# Nanobody substitutions against a carboxypeptidase regulatory-like domain

The target is a carboxypeptidase regulatory-like domain-containing protein from Thermodesulfobacteriota. Its site consists mainly of β-strands, with adjoining loops and a short helical stretch.

Target sequence: MRNHLSVFLLTLVFLCCATHGAHAHKVNIFAYVEGGTVFTESYFPDGKPVSGGLIEVQDTKGNKLLEGKTDEKGLFSFPLPKNENLTIIINATMGHKNSFLLKESEM

Starting nanobody, 116 residues: EVQLVESGGGQVETGGSLRLSCQASGSTSDIWLMAWFRQRPGKEREFVATINLLGDRETYGSSVKGRFTISRDNAKSTVYLQMNSLKPEDTAVYYCYAKRDNEQSWGQGTQVTVSS

Folding the sequences together gives this model.
Amino acid sequence: MRNHLSVFLLTLVFLCCATHGAHAHKVNIFAYVEGGTVFTESYFPDGKPVSGGLIEVQDTKGNKLLEGKTDEKGLFSFPLPKNENLTIIINATMGHKNSFLLKESEM
Amino acid sequence: EVQLVESGGGQVETGGSLRLSCQASGSTSDIWLMAWFRQRPGKEREFVATINLLGDRETYGSSVKGRFTISRDNAKSTVYLQMNSLKPEDTAVYYCYAKRDNEQSWGQGTQVTVSS
């Protein structure tokens, strides 16, 4: 029962999420730290930059530390707000979003 | 799950060159970006270079720009790091990184040692 029913339910959930997620995950983001500054790059699947995308930075508790918008090259940078894992979220138009986990060990 | 295996590390004299390889295996479809990081002795892990899925967008850390080149072979699920004009400061463990849609994966690293 659990093997087949659980797989079927998970498949249905993945199908629903994949349909909605196809728009939510049609962008991607990468980030790194250099000289105490966090640099982010956001792009679409075809390599085009996410211009004017909304960046939100959260701490490990989910608190918003800051926000901003990407420039015409899909770039946004900010001073490292604290030395702990950060979740960096990109929201583009039409509901496309993704995130990047920046680990403390990369700071 | 994606597994990343680095190779090509070793010892080289100042001014020399090495080429690192990172082969991805497992669920390798939809890897959006691959990158190299390094950890120098006593330092935090630092960014070296990244390349997107298409291979048309490359970003380099300031300390390696102009000396290192990242490239990618999608048919082999492999990324390369050509390291030229090596300096003792480039001595580090070099780590491969891949980002799929919402998953981040790291390799175990390969040692590069640049002697004076």

Every structure and effect here is computed, and none rests on a binding measurement. Numbering is sequential along each chain, not by an antibody scheme. Each candidate is made from, and compared with, the best design so far, called the reference.

## 1. Position 32

Changing W to V at position 32, in CDR1, has a strongly negative predicted effect. The tryptophan lies against the target's K26, V27, N28, Y43 and P45, whereas valine reaches only N28. Binder Y97 also loses target F100. The broad ring probably fills space that a short branched side chain cannot.

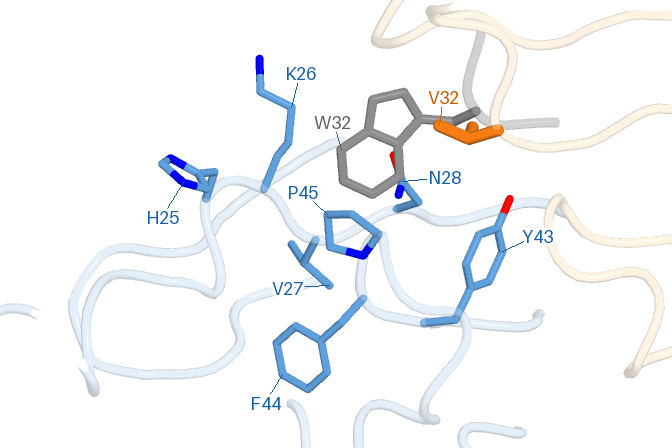
W to V at position 32 near target K26, N28, Y43 and P45, with the old side chain gray, the new one orange and the target blue. These views use one predicted model apiece and draw its polar contacts as dashes; only those that persist from model to model count as bonds in the text.

## 2. Positions 32 and 97

W to E at position 32, with Y to I at position 97 in CDR3, is predicted to be highly deleterious. No reliable binding arrangement emerges. The pair removes both the tryptophan and a tyrosine that rests on target F30 and F100, so lost aromatic packing is a plausible cause.

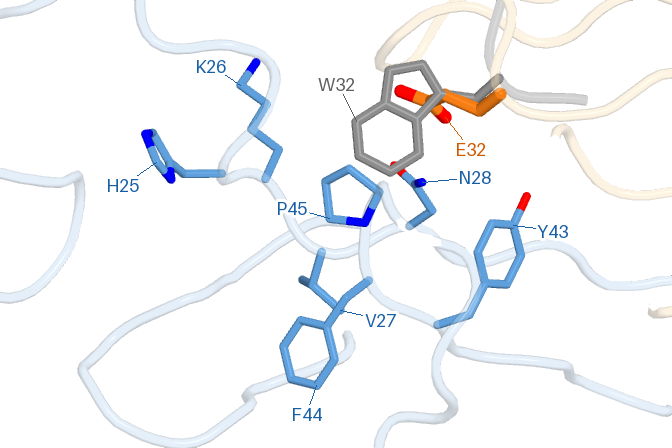
W to E at position 32, with target K26, N28, Y43 and P45.

## 3. Positions 54 and 104

With L to A at position 54 in CDR2 and Q to R at position 104 in CDR3, the candidate comes out ahead in the prediction. Alanine keeps leucine's contact with target D46. Arginine retains glutamine's packing on target F100 and hydrogen bond to the L101 backbone, and adds a salt bridge to E106. Binder W32 meanwhile trades target V27 and P45 for I29 and F30. Either substitution could be responsible, and both enter the reference.

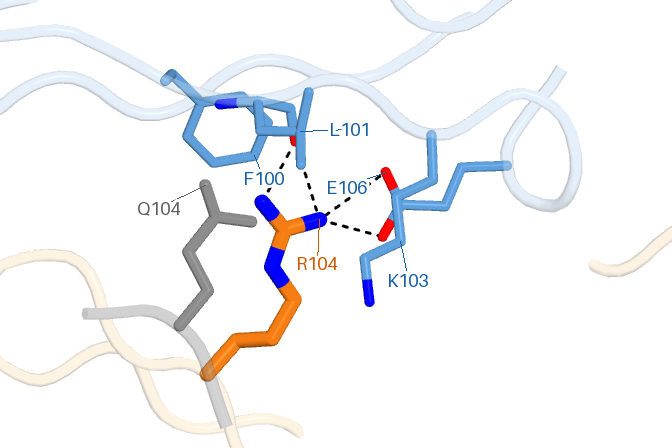
Q to R at position 104, with target F100, L101, K103 and E106.

## 4. Position 100

R to E at position 100, in CDR3, is predicted to be beneficial and is carried forward. Neither side chain touches the target consistently, and binder N102 loses a hydrogen bond to target N98, so the contacts do not explain the gain.

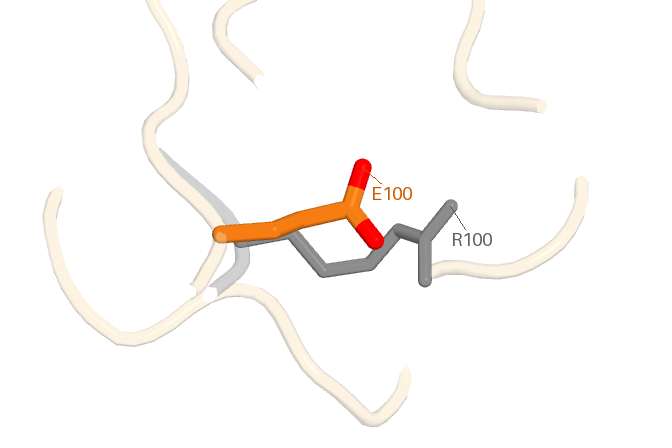
R to E at position 100, with no target residue near enough to draw.

## 5. Positions 33 and 104

For L to D at position 33 in CDR1 and R to P at position 104, the predicted effect is sharply negative. Aspartate stays on target F30 and hydrogen-bonds to Y43, but sets a charge against an aromatic surface. Proline, which cannot donate a hydrogen bond, exchanges arginine's contacts for target K103 alone. The nanobody shifts, and its W32 leaves target I29, F30 and Y43.

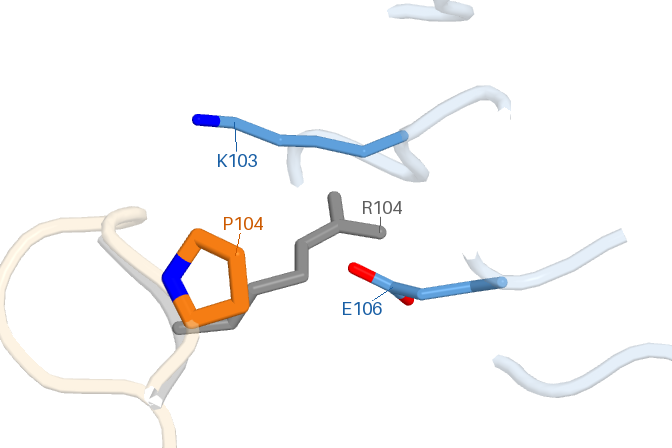
R to P at position 104 near target K103 and E106, with the old binder laid onto the new pose.

## 6. Positions 55 and 104

G to H at position 55 in CDR2, plus R to S at position 104, comes out behind in the prediction. Histidine rests on target G47 and hydrogen-bonds to its backbone, where glycine only grazes it. Serine, however, holds none of arginine's contacts with target F100, L101 and E106, a loss that may outweigh the new bond.

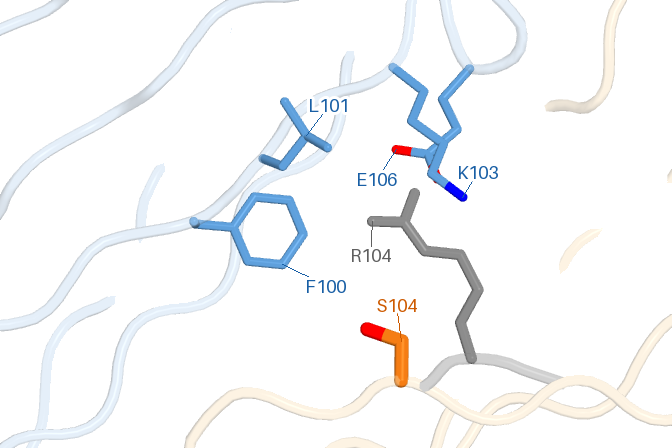
R to S at position 104, with target F100, L101, K103 and E106.

## 7. Positions 55 and 99

The predicted effect of G to S at position 55 and K to L at position 99, in CDR3, is positive. Serine sits more closely on target G47. Lysine touches only target F100, while leucine spans F30 and F100, plausibly a better match for these nonpolar rings. Binder N102 gains hydrogen bonds to target N98 and the S99 backbone, though binder R104 leaves F100 and approaches the like-charged K103. The pair joins the reference, with the credit undivided.

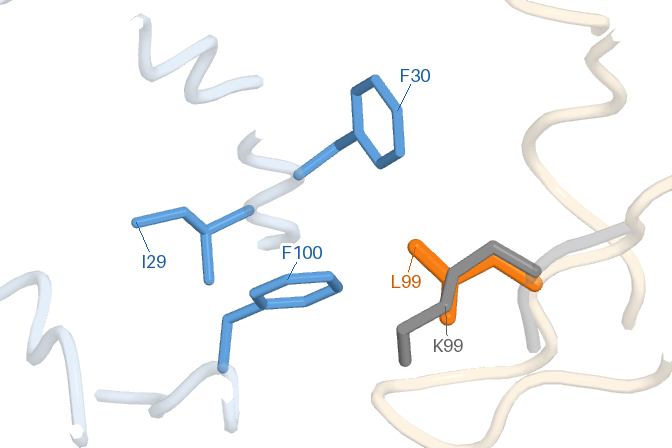
K to L at position 99, with target I29, F30 and F100.

## 8. Positions 33 and 52

L to Y at position 33 and N to D at position 52, in CDR2, put the candidate far behind in the prediction. The complex cannot be modelled with confidence. In the reference, leucine lies on target F30 and asparagine brushes Y43 and G47. Extra bulk or new charge might be at fault.

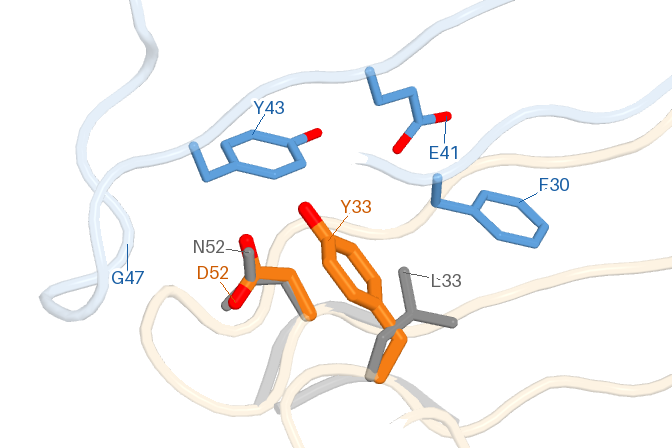
L to Y at position 33 and N to D at position 52, laid onto the earlier pose near target F30, E41, Y43 and G47.

## 9. Positions 102 and 104

N to T at position 102 in CDR3, with R to Q at position 104, is predicted to be neutral, so the reference stands. Threonine loses the hydrogen bonds to target N98 and S99. Glutamine gives up the salt bridge to target E106, but keeps the L101 bond, regains F100 and avoids the like charge of K103. These changes may offset one another.

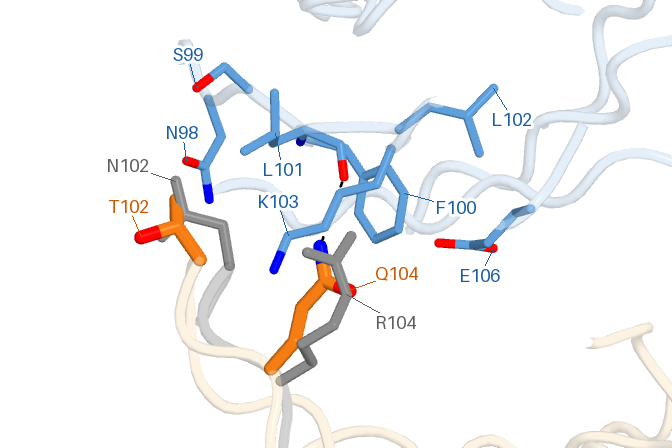
N to T at position 102 and R to Q at position 104, with target N98, S99, F100, L101 and E106.

## 10. Positions 50 and 104

Combining T to Y at position 50 in CDR2 with R to F at position 104 has a large negative predicted effect. Tyrosine extends beyond threonine's contact with target F30 to Y32 and E41, but binder F47 loses F30, perhaps through crowding. Phenylalanine touches only target K103, abandoning the polar links to L101 and E106.

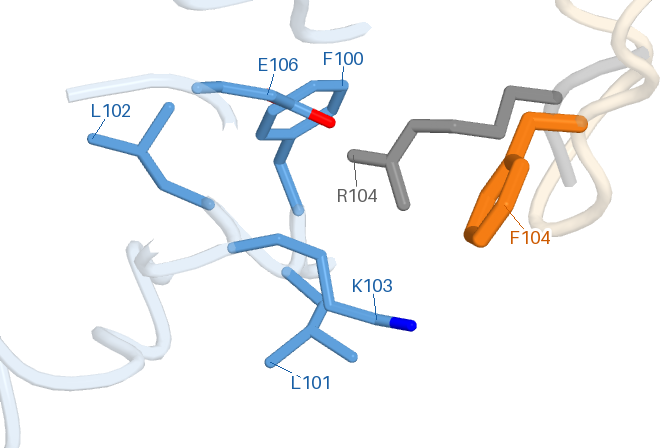
R to F at position 104, with target F100, L101, K103 and E106.

## 11. Positions 59 and 104

T to A at position 59 in CDR2 and R to H at position 104 come out about level in the prediction and are not kept. Alanine loses threonine's hydrogen bond to target E41 and most of its packing on Y32 and E41. Histidine replaces arginine's polar contacts with packing on target F100. Neither original side chain appears essential.

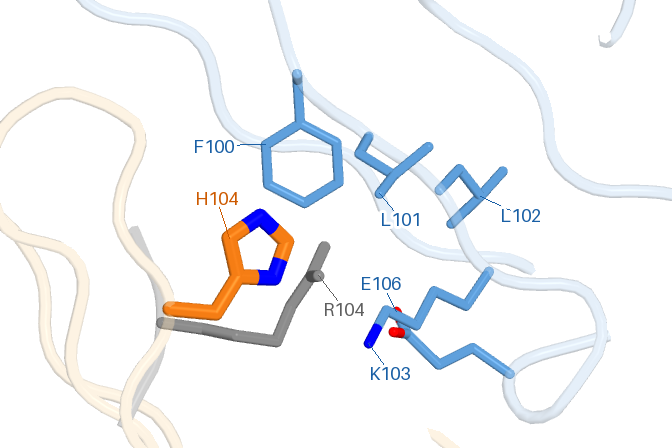
R to H at position 104, with target F100, L101, K103 and E106.

## 12. Positions 55 and 97

S to D at position 55, alongside Y to W at position 97, is predicted to be strongly deleterious. Aspartate eases away from target G47, while tryptophan keeps tyrosine's contact with F30. Binder D101 loses its salt bridge to target K26, but that also happens in neutral candidate 9. The contacts leave so large a drop unexplained.

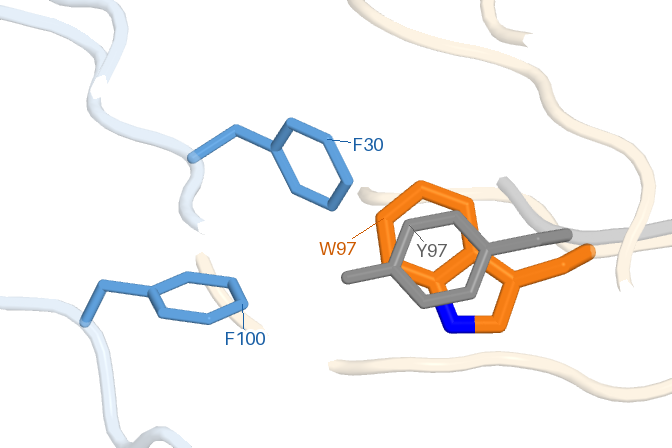
Y to W at position 97, with target F30 and F100.

## 13. Positions 55 and 101

With S to G at position 55 and D to S at position 101 in CDR3, the predicted effect is negative. Glycine loosens the contact with target G47. The new serine still hydrogen-bonds to target N98 but cannot form aspartate's salt bridge to K26, and binder N102 loses N98. Either substitution may contribute.

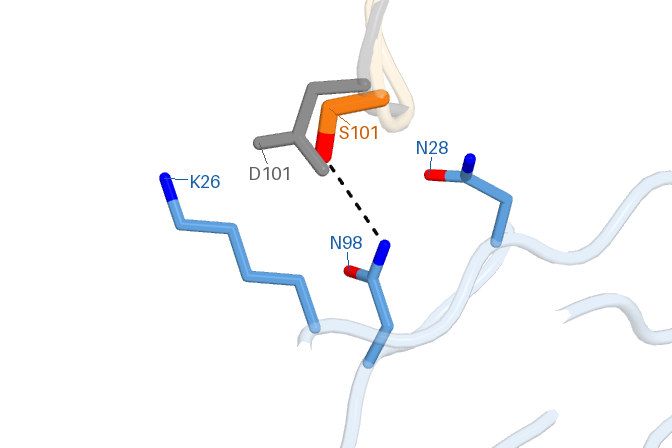
D to S at position 101, with target K26, N28 and N98.

## 14. Positions 33 and 57

L to Y at position 33, paired with R to P at position 57 in CDR2, comes out far behind in the prediction. Tyrosine spreads from target F30 to N28, I29, E41 and Y43, while binder W32 loses I29, F30 and Y43, suggesting that the rings compete for space. Proline stays against target Y43 but lacks arginine's hydrogen bond to it.

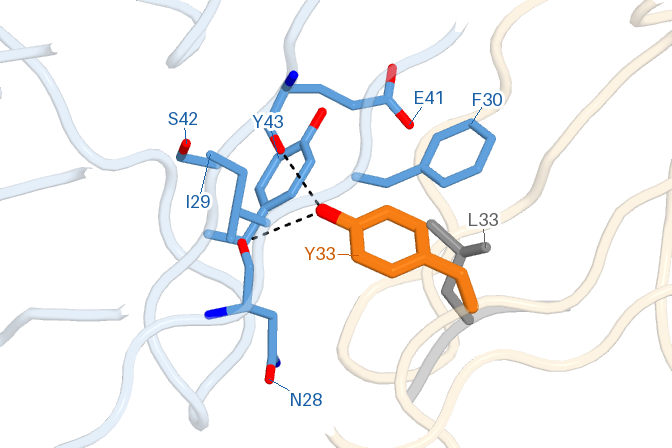
L to Y at position 33, with target N28, I29, F30, E41 and Y43.

## 15. Positions 99 and 102

L to K at position 99 and N to E at position 102 are together predicted to be neutral, leaving the reference unchanged. Lysine keeps target F100 but loses F30. Glutamate exchanges the bonds to target N98 and S99 for contact with H25, and binder R104 returns to F100. This cautions against crediting leucine alone for candidate 7.

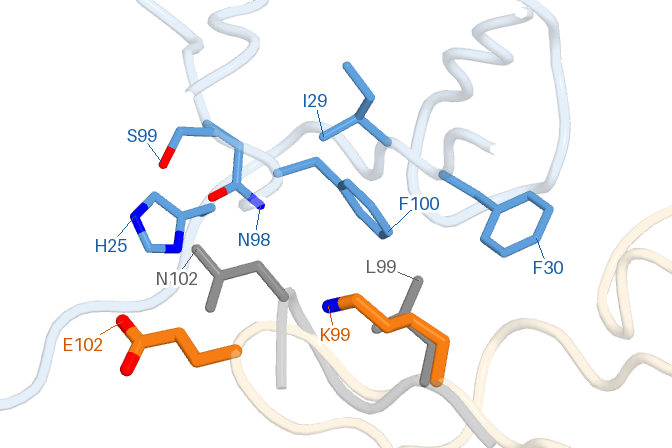
L to K at position 99 and N to E at position 102, with target H25, F30, N98, S99 and F100.

## 16. Position 59

T to N at position 59 makes little predicted difference and is not adopted. Asparagine keeps the hydrogen bond to target E41 and replaces threonine's packing with a bond to Y32, apparently an even exchange.

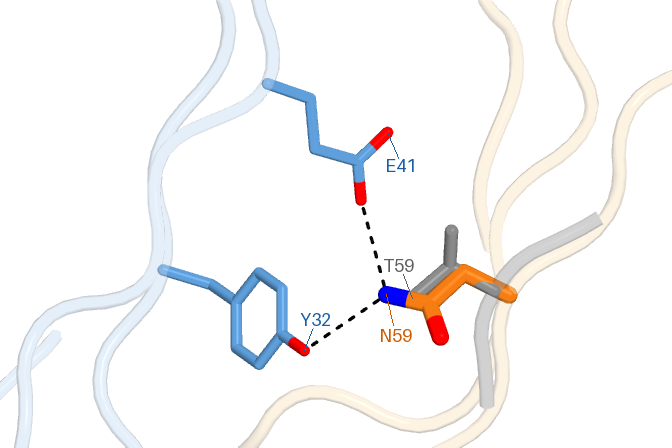
T to N at position 59, with target Y32 and E41.

## What the predictions favor

Candidate 7 is the best design, far ahead of the start in the prediction and with a confidently modelled interface. It carries A54, S55, L99, E100 and R104.

Final sequence: EVQLVESGGGQVETGGSLRLSCQASGSTSDIWLMAWFRQRPGKEREFVATINLASDRETYGSSVKGRFTISRDNAKSTVYLQMNSLKPEDTAVYYCYALEDNERSWGQGTQVTVSS

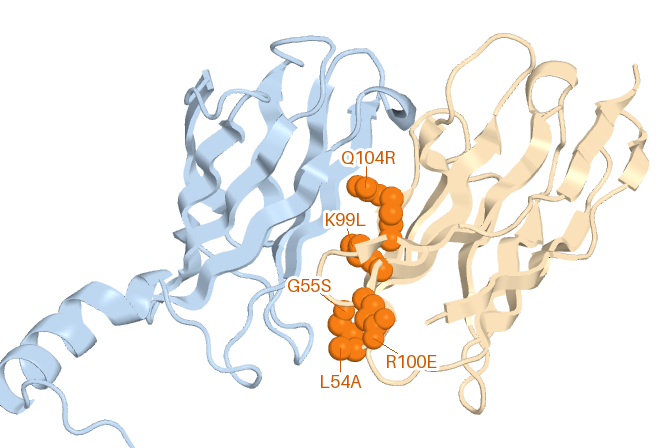
The final complex, with the target pale blue, the binder pale orange and side chains that differ from the start as orange spheres.

The predictions favor nonpolar cover for target F30, supplied by binder W32, L33, F37, F47, T50, Y97 and L99. The large ring at position 32 has the clearest support. Around this core, binder A54 and S55 meet target D46 and G47, binder R57 hydrogen-bonds to Y43, and binder D101 pairs with K26.

Position 104 does well with a polar side chain that reaches target F100 or L101, whether R, Q or H. Position 100 prefers E to R for reasons the contacts do not reveal, and positions 59 and 102 appear tolerant.

The predictions argue against shrinking binder W32. They also disfavor D or Y at position 33, Y at 50, I or W at 97, and P, S or F at 104, although each appears only alongside another substitution. Extra contacts that displace the existing aromatic packing are best avoided.